The target is the small subunit of exodeoxyribonuclease 7 from an unclassified gammaproteobacterium, or possibly one domain of it: MNKKSKNPLSTFENDLQKMQTILEDIESNELNLEETIEKYKLGIELSKRCQKALEEAQQKIKIVSNEQKK

The starting design is an 83-residue minibinder: SDDELIRTIVKMAKKVARILEQMKRREEDEEEEDESDETRALKRALKAFLTQIAINIADILAELPDDPEAREAKEAIARVLSQ

Folding the sequences together gives this model.
């Protein structure tokens, strides 16, 4: 299930792929209104996860950069 | 390791740029008349989400040492954000 690892970006690529799949589903014109709303909510959740993963990655890079300057 | 994290960020920068370019091409082809308000709103929201992700990636890339791989990814992101 969820593996706790030190790689903050481990799920990021998968979440981006899911967002691209949502876009393809919308463009195929196969979704009804309820499915469109569900994909919207999923997109919000995926975006929040991606942004959090990027924030964690950025902080990790800042810590390493500061330590290497010394 | 730092190398793995940097490689992943570079890979993801190129992927986000590709998705945003694809969205721009599709907007030019079909956005005008036949889409429902719900579909248009969802596309706009997803573009905003991906654009914010691209901005976040650009900020991270700017903090990296001067590196050819990071520079290439910065250029890809800058191109889609300027379009």

The site is a long, mostly helical surface. The binder's first helix runs past target Leu9, Phe12, Leu16 and Leu23, with polar Glu13, Gln17, Gln20 and Glu27 alongside. Its second helix meets target Met19 and Ile26 and follows the stretch from Leu33 through Tyr40 to Lys62. All structures and outcomes here are computed rather than measured, so read every effect on binding as a prediction.

Each mutant carries substitutions in the working design, meaning the best binder so far, which at first is the starting design.

## Mutant 1: position 19

Does the binder gain or lose affinity with glutamate in place of Ile19?

Prediction: It loses a great deal.

On the first helix, Ile19 rests against target Gln20. Glutamate keeps that contact and adds a hydrogen bond, while binder Asn56 parts from target Leu54. The hydrogen bond probably cannot repay the cost of putting a charge where a nonpolar side chain sits. Isoleucine stays.

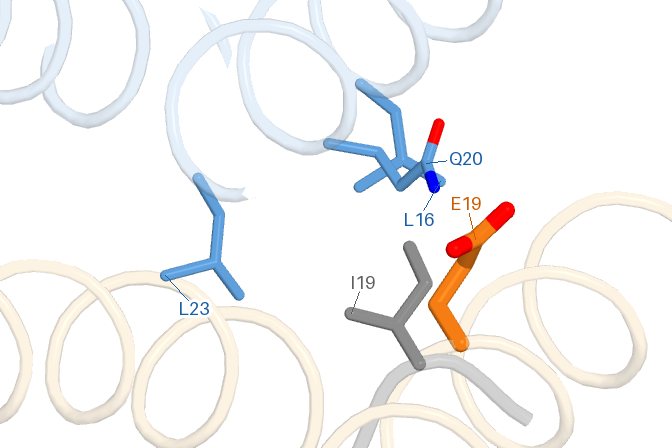
Glutamate in place of Ile19 near target Leu16, Gln20 and Leu23, with the old side chain gray, the new one orange and target residues blue. Each close-up shows one of several predicted models, with close polar atoms joined by dashes; the text counts only contacts that most of the models share.

## Mutant 2: position 46

True or false: with phenylalanine in place of Leu46, the binder holds less tightly than the working design.

Prediction: False; it binds more tightly.

Leu46, on the second helix, reaches only target Leu23. The larger ring also meets target Met19, Ile22, Ile26 and Gly43, apparently filling a nonpolar hollow that leucine leaves partly empty. Elsewhere, binder Thr39 gains a hydrogen bond to target Asn29, and binder Glu38 leaves target Leu33. This mutant becomes the working design.

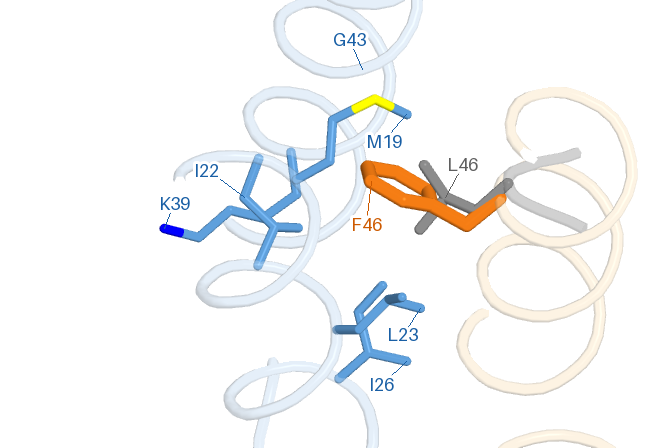
Phenylalanine in place of Leu46, with target Met19, Ile22, Leu23, Ile26 and Gly43.

## Mutant 3: positions 8 and 60

True or false: lysine in place of Thr8, with histidine in place of Ile60, changes binding very little.

Prediction: False; binding deteriorates sharply.

Lys8 keeps threonine's contact with target Leu9 and adds a salt bridge to target Glu13. On the second helix, Ile60 lies against target Leu54 and Gln58, whereas the more polar histidine meets Gln58 and Ile61. The whole binder also shifts on the target. Lost nonpolar contact with Leu54 may matter, but neither substitution is tested alone, and both are dropped.

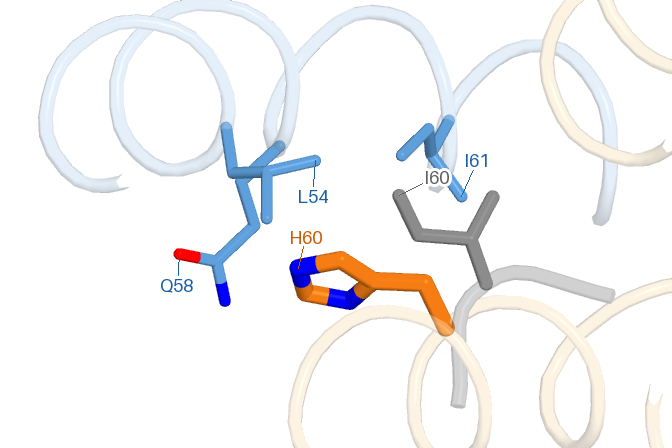
Histidine in place of Ile60, with target Leu54, Gln58 and Ile61.

## Mutant 4: position 11

Compared with the working design, does asparagine in place of Lys11 improve binding?

Prediction: No, binding declines.

Lys11, on the first helix, only grazes target Glu13 in the working design, though the two form a salt bridge in the starting model. Asparagine, shorter and neutral, makes no lasting contact. A lost attraction between charges is a plausible cause, and lysine stays.

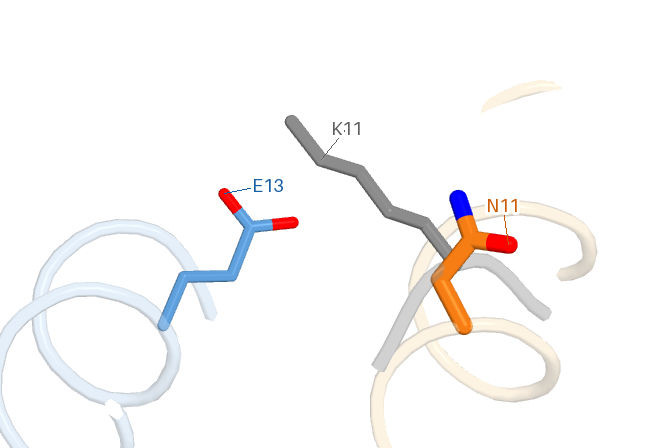
Asparagine in place of Lys11, with target Glu13.

## Mutant 5: positions 4 and 74

Do alanine in place of Glu4 and arginine in place of Lys74 make a better binder?

Prediction: No, it is much the same.

Glu4 merely brushes target Ser5 and Asn7, and alanine gives that up. Position 74, on the third helix, has no stable contact with either side chain. The hydrogen bond from binder Thr39 to target Asn29 disappears at no evident cost. Neither substitution is kept.

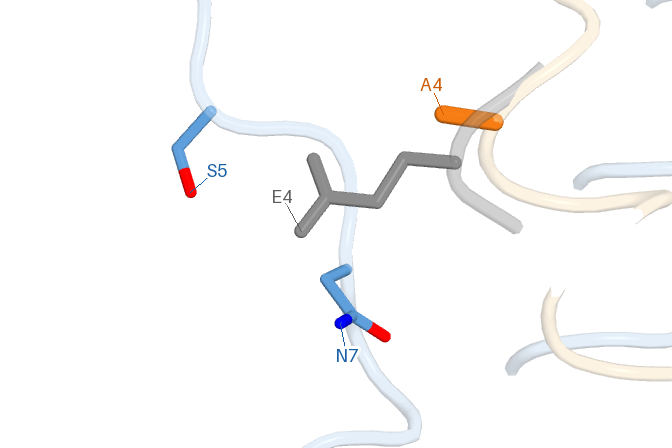
Alanine in place of Glu4, with target Ser5 and Asn7.

## Mutant 6: position 26

If we put tyrosine in place of Arg26, should we expect the binder to improve?

Prediction: No, expect a decline.

Arg26, late in the first helix, lies against target Glu27. Tyrosine touches both Glu27 and target Ile26, but binder Leu42 loses target Ile26 and Thr36. Removing a positive charge beside a glutamate, or disturbing nearby packing, may outweigh the new contacts. Arginine stays.

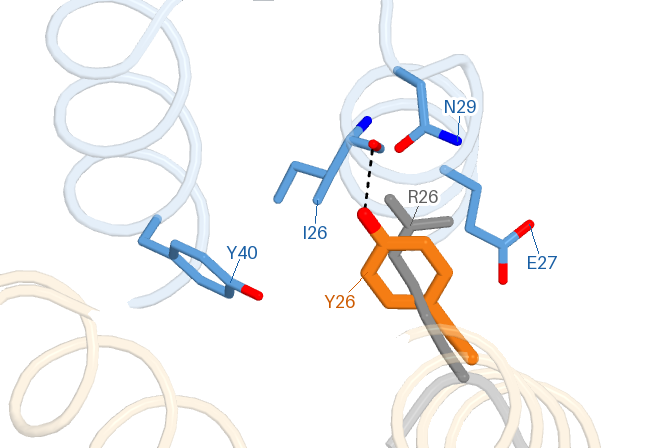
Tyrosine in place of Arg26, with target Ile26, Glu27, Asn29 and Tyr40 and the old binder laid onto the new pose.

## Mutant 7: positions 21 and 49

With arginine in place of Glu21 and leucine in place of Phe49, is affinity gained or lost?

Prediction: It is gained.

Position 21, on the first helix, has no steady partner before or after. On the second helix, Phe49 meets target Met19, Gly43, Ile44 and Ser47; leucine keeps them all and adds Tyr40. Nearby, binder Lys43 gains a hydrogen bond to the backbone of target Ile26, and binder Leu42 trades target Ile26 and Lys39 for Ile37.

The smaller leucine may let the helix settle better, although the charge reversal at position 21 could also contribute. Both substitutions enter the working design.

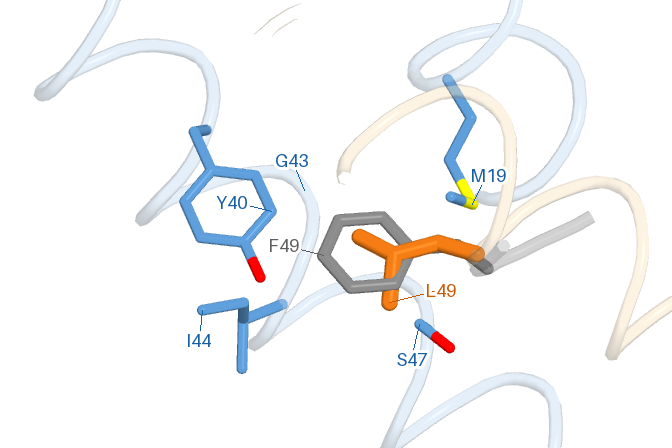
Leucine in place of Phe49, with target Met19, Tyr40, Gly43, Ile44 and Ser47.

## Mutant 8: position 23

True or false: leucine in place of Met23 loosens binding relative to the working design.

Prediction: True, it binds less tightly.

Either side chain reaches target Leu23 from the first helix. With leucine, however, binder Lys47 and Leu50 lose that same target residue, and binder Lys43 loses its bond to the target backbone. Flexible, unbranched methionine may accommodate its neighbors better, and it stays.

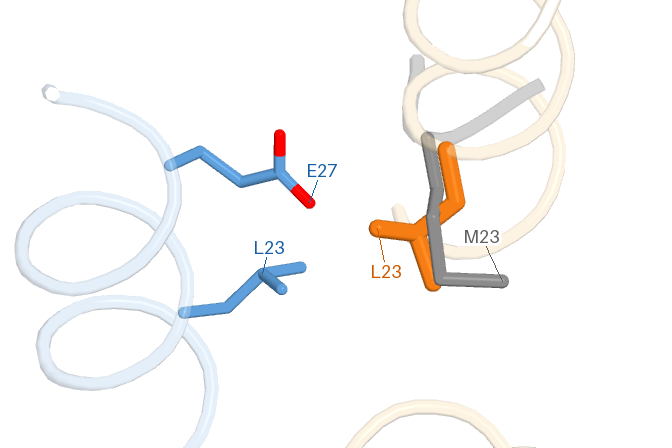
Leucine in place of binder Met23, with target Leu23 and Glu27.

## Mutant 9: position 49

True or false: valine in place of Leu49 makes little difference to binding.

Prediction: False; binding deteriorates.

Leucine nestles among target Met19, Tyr40, Gly43, Ile44 and Ser47, while valine only skims Met19, Ile44 and Ser47. Valine is also nonpolar but seems too short to fill the space, and its branching near the backbone suits a helix less well. Leucine stays.

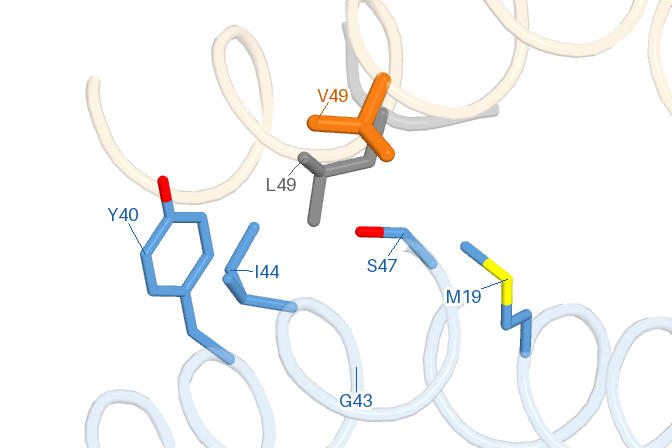
Valine in place of Leu49, with target Met19, Tyr40, Gly43, Ile44 and Ser47.

## Mutant 10: positions 35 and 49

Is binding improved by aspartate in place of Glu35 together with arginine in place of Leu49?

Prediction: No, it declines steeply.

In the binder's loop, Asp35 loses only glutamate's faint touch on target Asn29. Arg49 abandons most of leucine's partners, lying along target Ser47 and Lys48 and hydrogen bonding to Gln51. Vacating a largely nonpolar patch is the likelier cause, though the pairing leaves that unproven. Both substitutions are discarded.

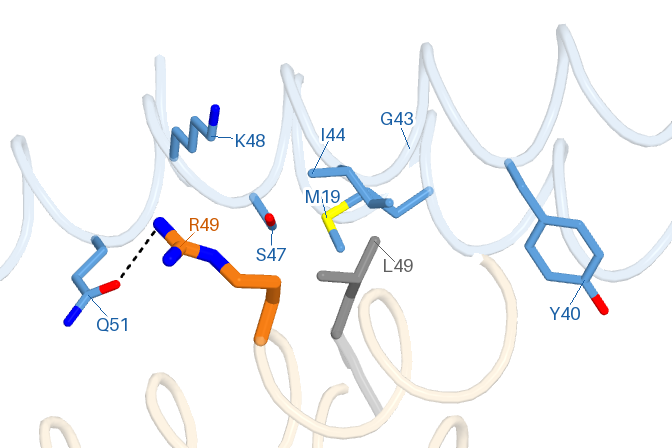
Arginine in place of Leu49, with target Met19, Tyr40, Ile44, Ser47, Lys48 and Gln51.

## Mutant 11: position 75

Does arginine in place of Glu75 make this a better binder?

Prediction: No, it is essentially no different.

Neither side chain engages the target from this spot on the third helix, which probably explains why even a charge reversal passes unnoticed. The working design is unchanged.

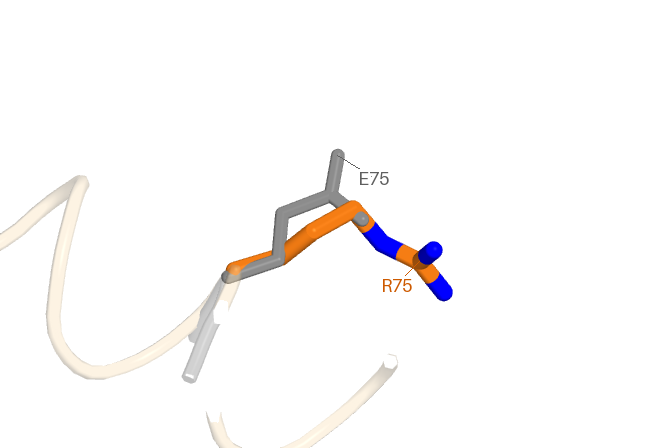
Arginine in place of Glu75, with no target residue near enough to draw.

## Mutant 12: positions 4 and 47

Should we expect improvement from arginine in place of Glu4 and alanine in place of Lys47?

Prediction: No, expect weaker binding.

Lys47, on the second helix, lies against target Leu23 and forms a salt bridge with target Glu27; alanine does neither. Arg4 loses a glancing contact with target Asn7, and nearby binder Leu5 and Ile9 also lose packing. The missing lysine is an appealing explanation, but either substitution could contribute. Neither is kept.

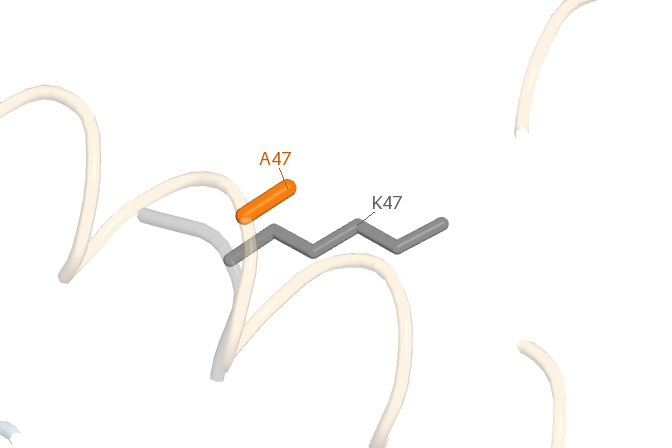
Alanine in place of Lys47, with the old binder laid onto the new pose and no target residue near enough to draw.

## Mutant 13: positions 22 and 42

Does affinity rise or fall with serine in place of Gln22 and valine in place of Leu42?

Prediction: Neither; affinity is roughly conserved.

Gln22 scarcely reaches target Gln20, so serine has little to lose. On the second helix, Val42 retains leucine's contacts with target Thr36, Ile37 and Tyr40, suggesting that a smaller nonpolar group suffices here. The working design stands.

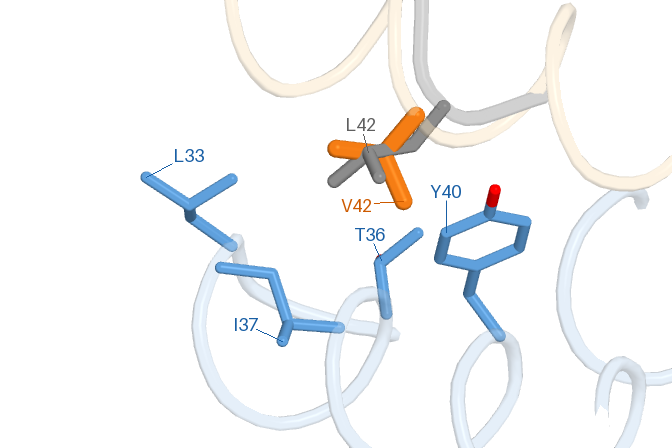
Valine in place of Leu42, with target Leu33, Thr36, Ile37 and Tyr40.

## Mutant 14: position 63

True or false: aspartate in place of Glu63 weakens binding.

Prediction: False; binding is roughly equal.

At the end of the second helix, the shorter acid keeps the hydrogen bond to target Gln58 but no longer leans on target Lys62. That packing appears dispensable. With nothing gained, glutamate stays.

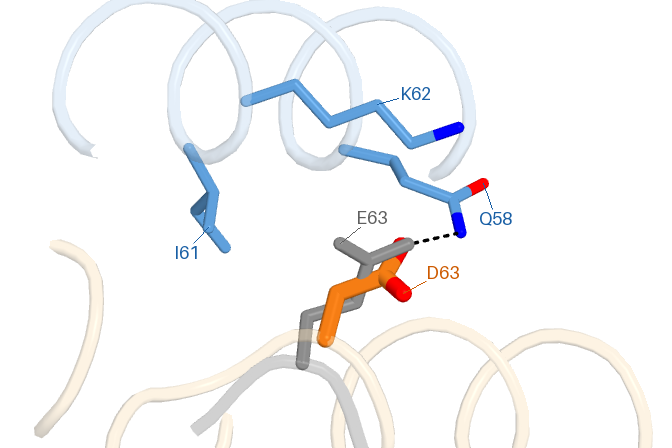
Aspartate in place of Glu63, with target Gln58, Ile61 and Lys62.

## Mutant 15: position 39

True or false: valine in place of Thr39 changes binding very little.

Prediction: True.

Thr39, early in the second helix, lightly touches target Leu33 and Thr36. Valine swaps a hydroxyl for a methyl and sits more firmly against Leu33, but this contact may be too peripheral to matter. It is not carried forward.

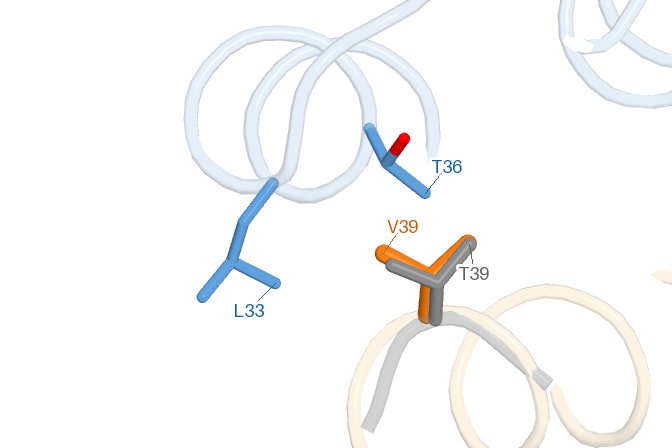
Valine in place of Thr39, with target Leu33 and Thr36.

## Mutant 16: position 46

Compared with the working design, does glutamine in place of Phe46 improve binding?

Prediction: No, binding declines severely.

The ring contacts target Met19, Ile22, Leu23, Ile26, Tyr40 and Gly43, of which glutamine retains only Gly43. Binder Lys43 also loses its hydrogen bonds, and binder Leu49 loses target Met19. A polar amide seems a poor filler for this hydrophobic hollow. Phenylalanine stays.

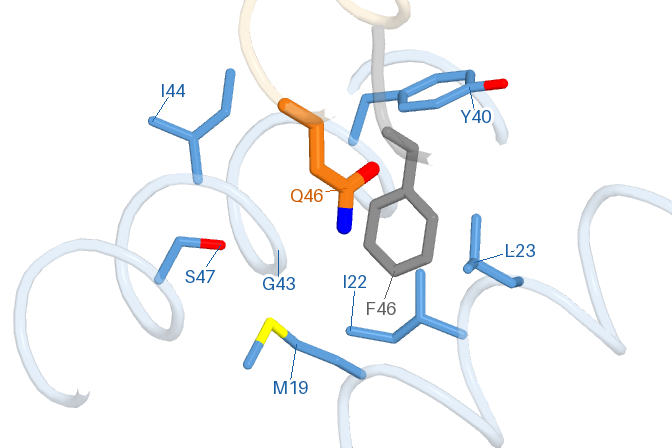
Glutamine in place of Phe46, with target Met19, Ile22, Leu23, Tyr40 and Gly43.

## Mutant 17: positions 4 and 11

Is the binder better with alanine in place of Glu4 and arginine in place of Lys11?

Prediction: No, it is about the same.

Alanine sheds only a marginal contact with target Asn7, and arginine preserves lysine's salt bridge to target Glu13. Set beside the asparagine mutant, this suggests that positive charge is what counts at position 11. Neither substitution is adopted.

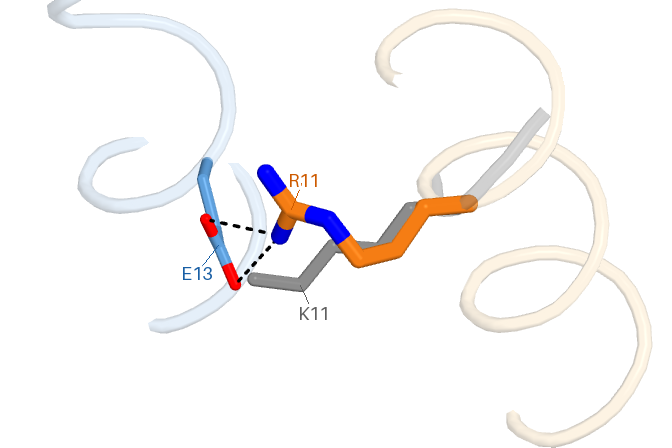
Arginine in place of Lys11, with target Glu13.

## Mutant 18: positions 32 and 35

If we introduce leucine in place of Glu32 and tryptophan in place of Glu35, should the binder improve?

Prediction: No, expect a decline.

Both loop glutamates just graze target Asn29. Leucine loses that touch, and tryptophan does no more than graze it. Binder Lys43 loses its hydrogen bonds to target Ile26 and Asn29, and binder Lys47 leaves target Leu23. The loop's own contacts explain little, so the effect may be indirect. Both glutamates stay.

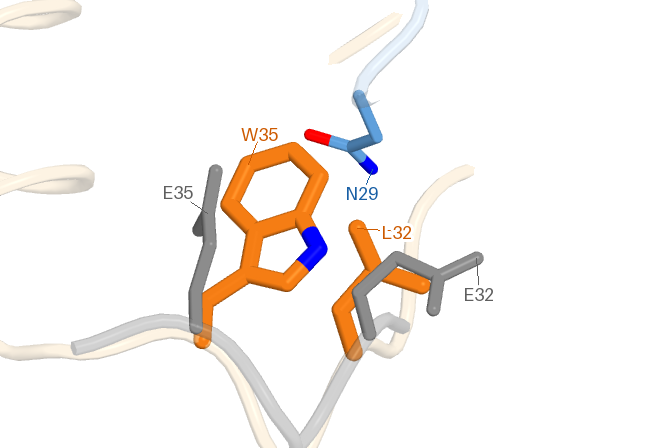
Tryptophan in place of Glu35 and leucine in place of Glu32, with target Asn29.

## What the target favors

The best design overall is mutant 7: SDDELIRTIVKMAKKVARILRQMKRREEDEEEEDESDETRALKRAFKALLTQIAINIADILAELPDDPEAREAKEAIARVLSQ

It carries arginine in place of Glu21, phenylalanine in place of Leu46 and leucine in place of Phe49. It is predicted to bind far better than the starting design, and its interface is modeled with confidence.

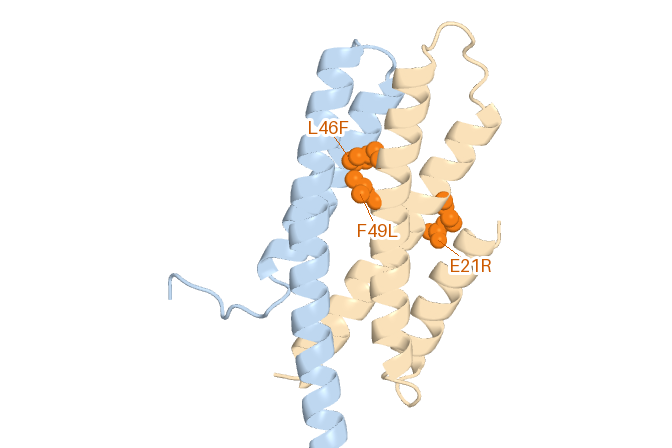
The final complex, with the target pale blue, the binder pale orange and the side chains that differ from the start as orange spheres.

The predictions favor a closely fitted nonpolar center on the binder's second helix. Position 46 does best with phenylalanine, whose ring spans the hollow around target Met19, Ile22, Leu23 and Ile26. Position 49 appears to suit leucine, against target Tyr40 and Ile44: it beats valine, though its edge over phenylalanine is seen only together with Arg21. On the first helix, the models prefer isoleucine to glutamate at 19 and methionine to leucine at 23.

Around that center, they favor positive side chains facing the target's acids: lysine or arginine at binder position 11 for target Glu13, and binder Arg26 and probably Lys47 for target Glu27. The hydrogen bond from binder Lys43 to the target backbone vanishes in several poorer mutants and looks worth preserving, as does binder Ile60, more tentatively. The substitutions tried at binder positions 22, 39, 42, 63, 74 and 75 make little predicted difference.

The predictions argue against polar, charged or undersized side chains in the nonpolar center, and against replacing binder Glu32 and Glu35 together with bulky hydrophobic residues. They also caution against trusting a new hydrogen bond or salt bridge when it comes at the expense of nonpolar packing.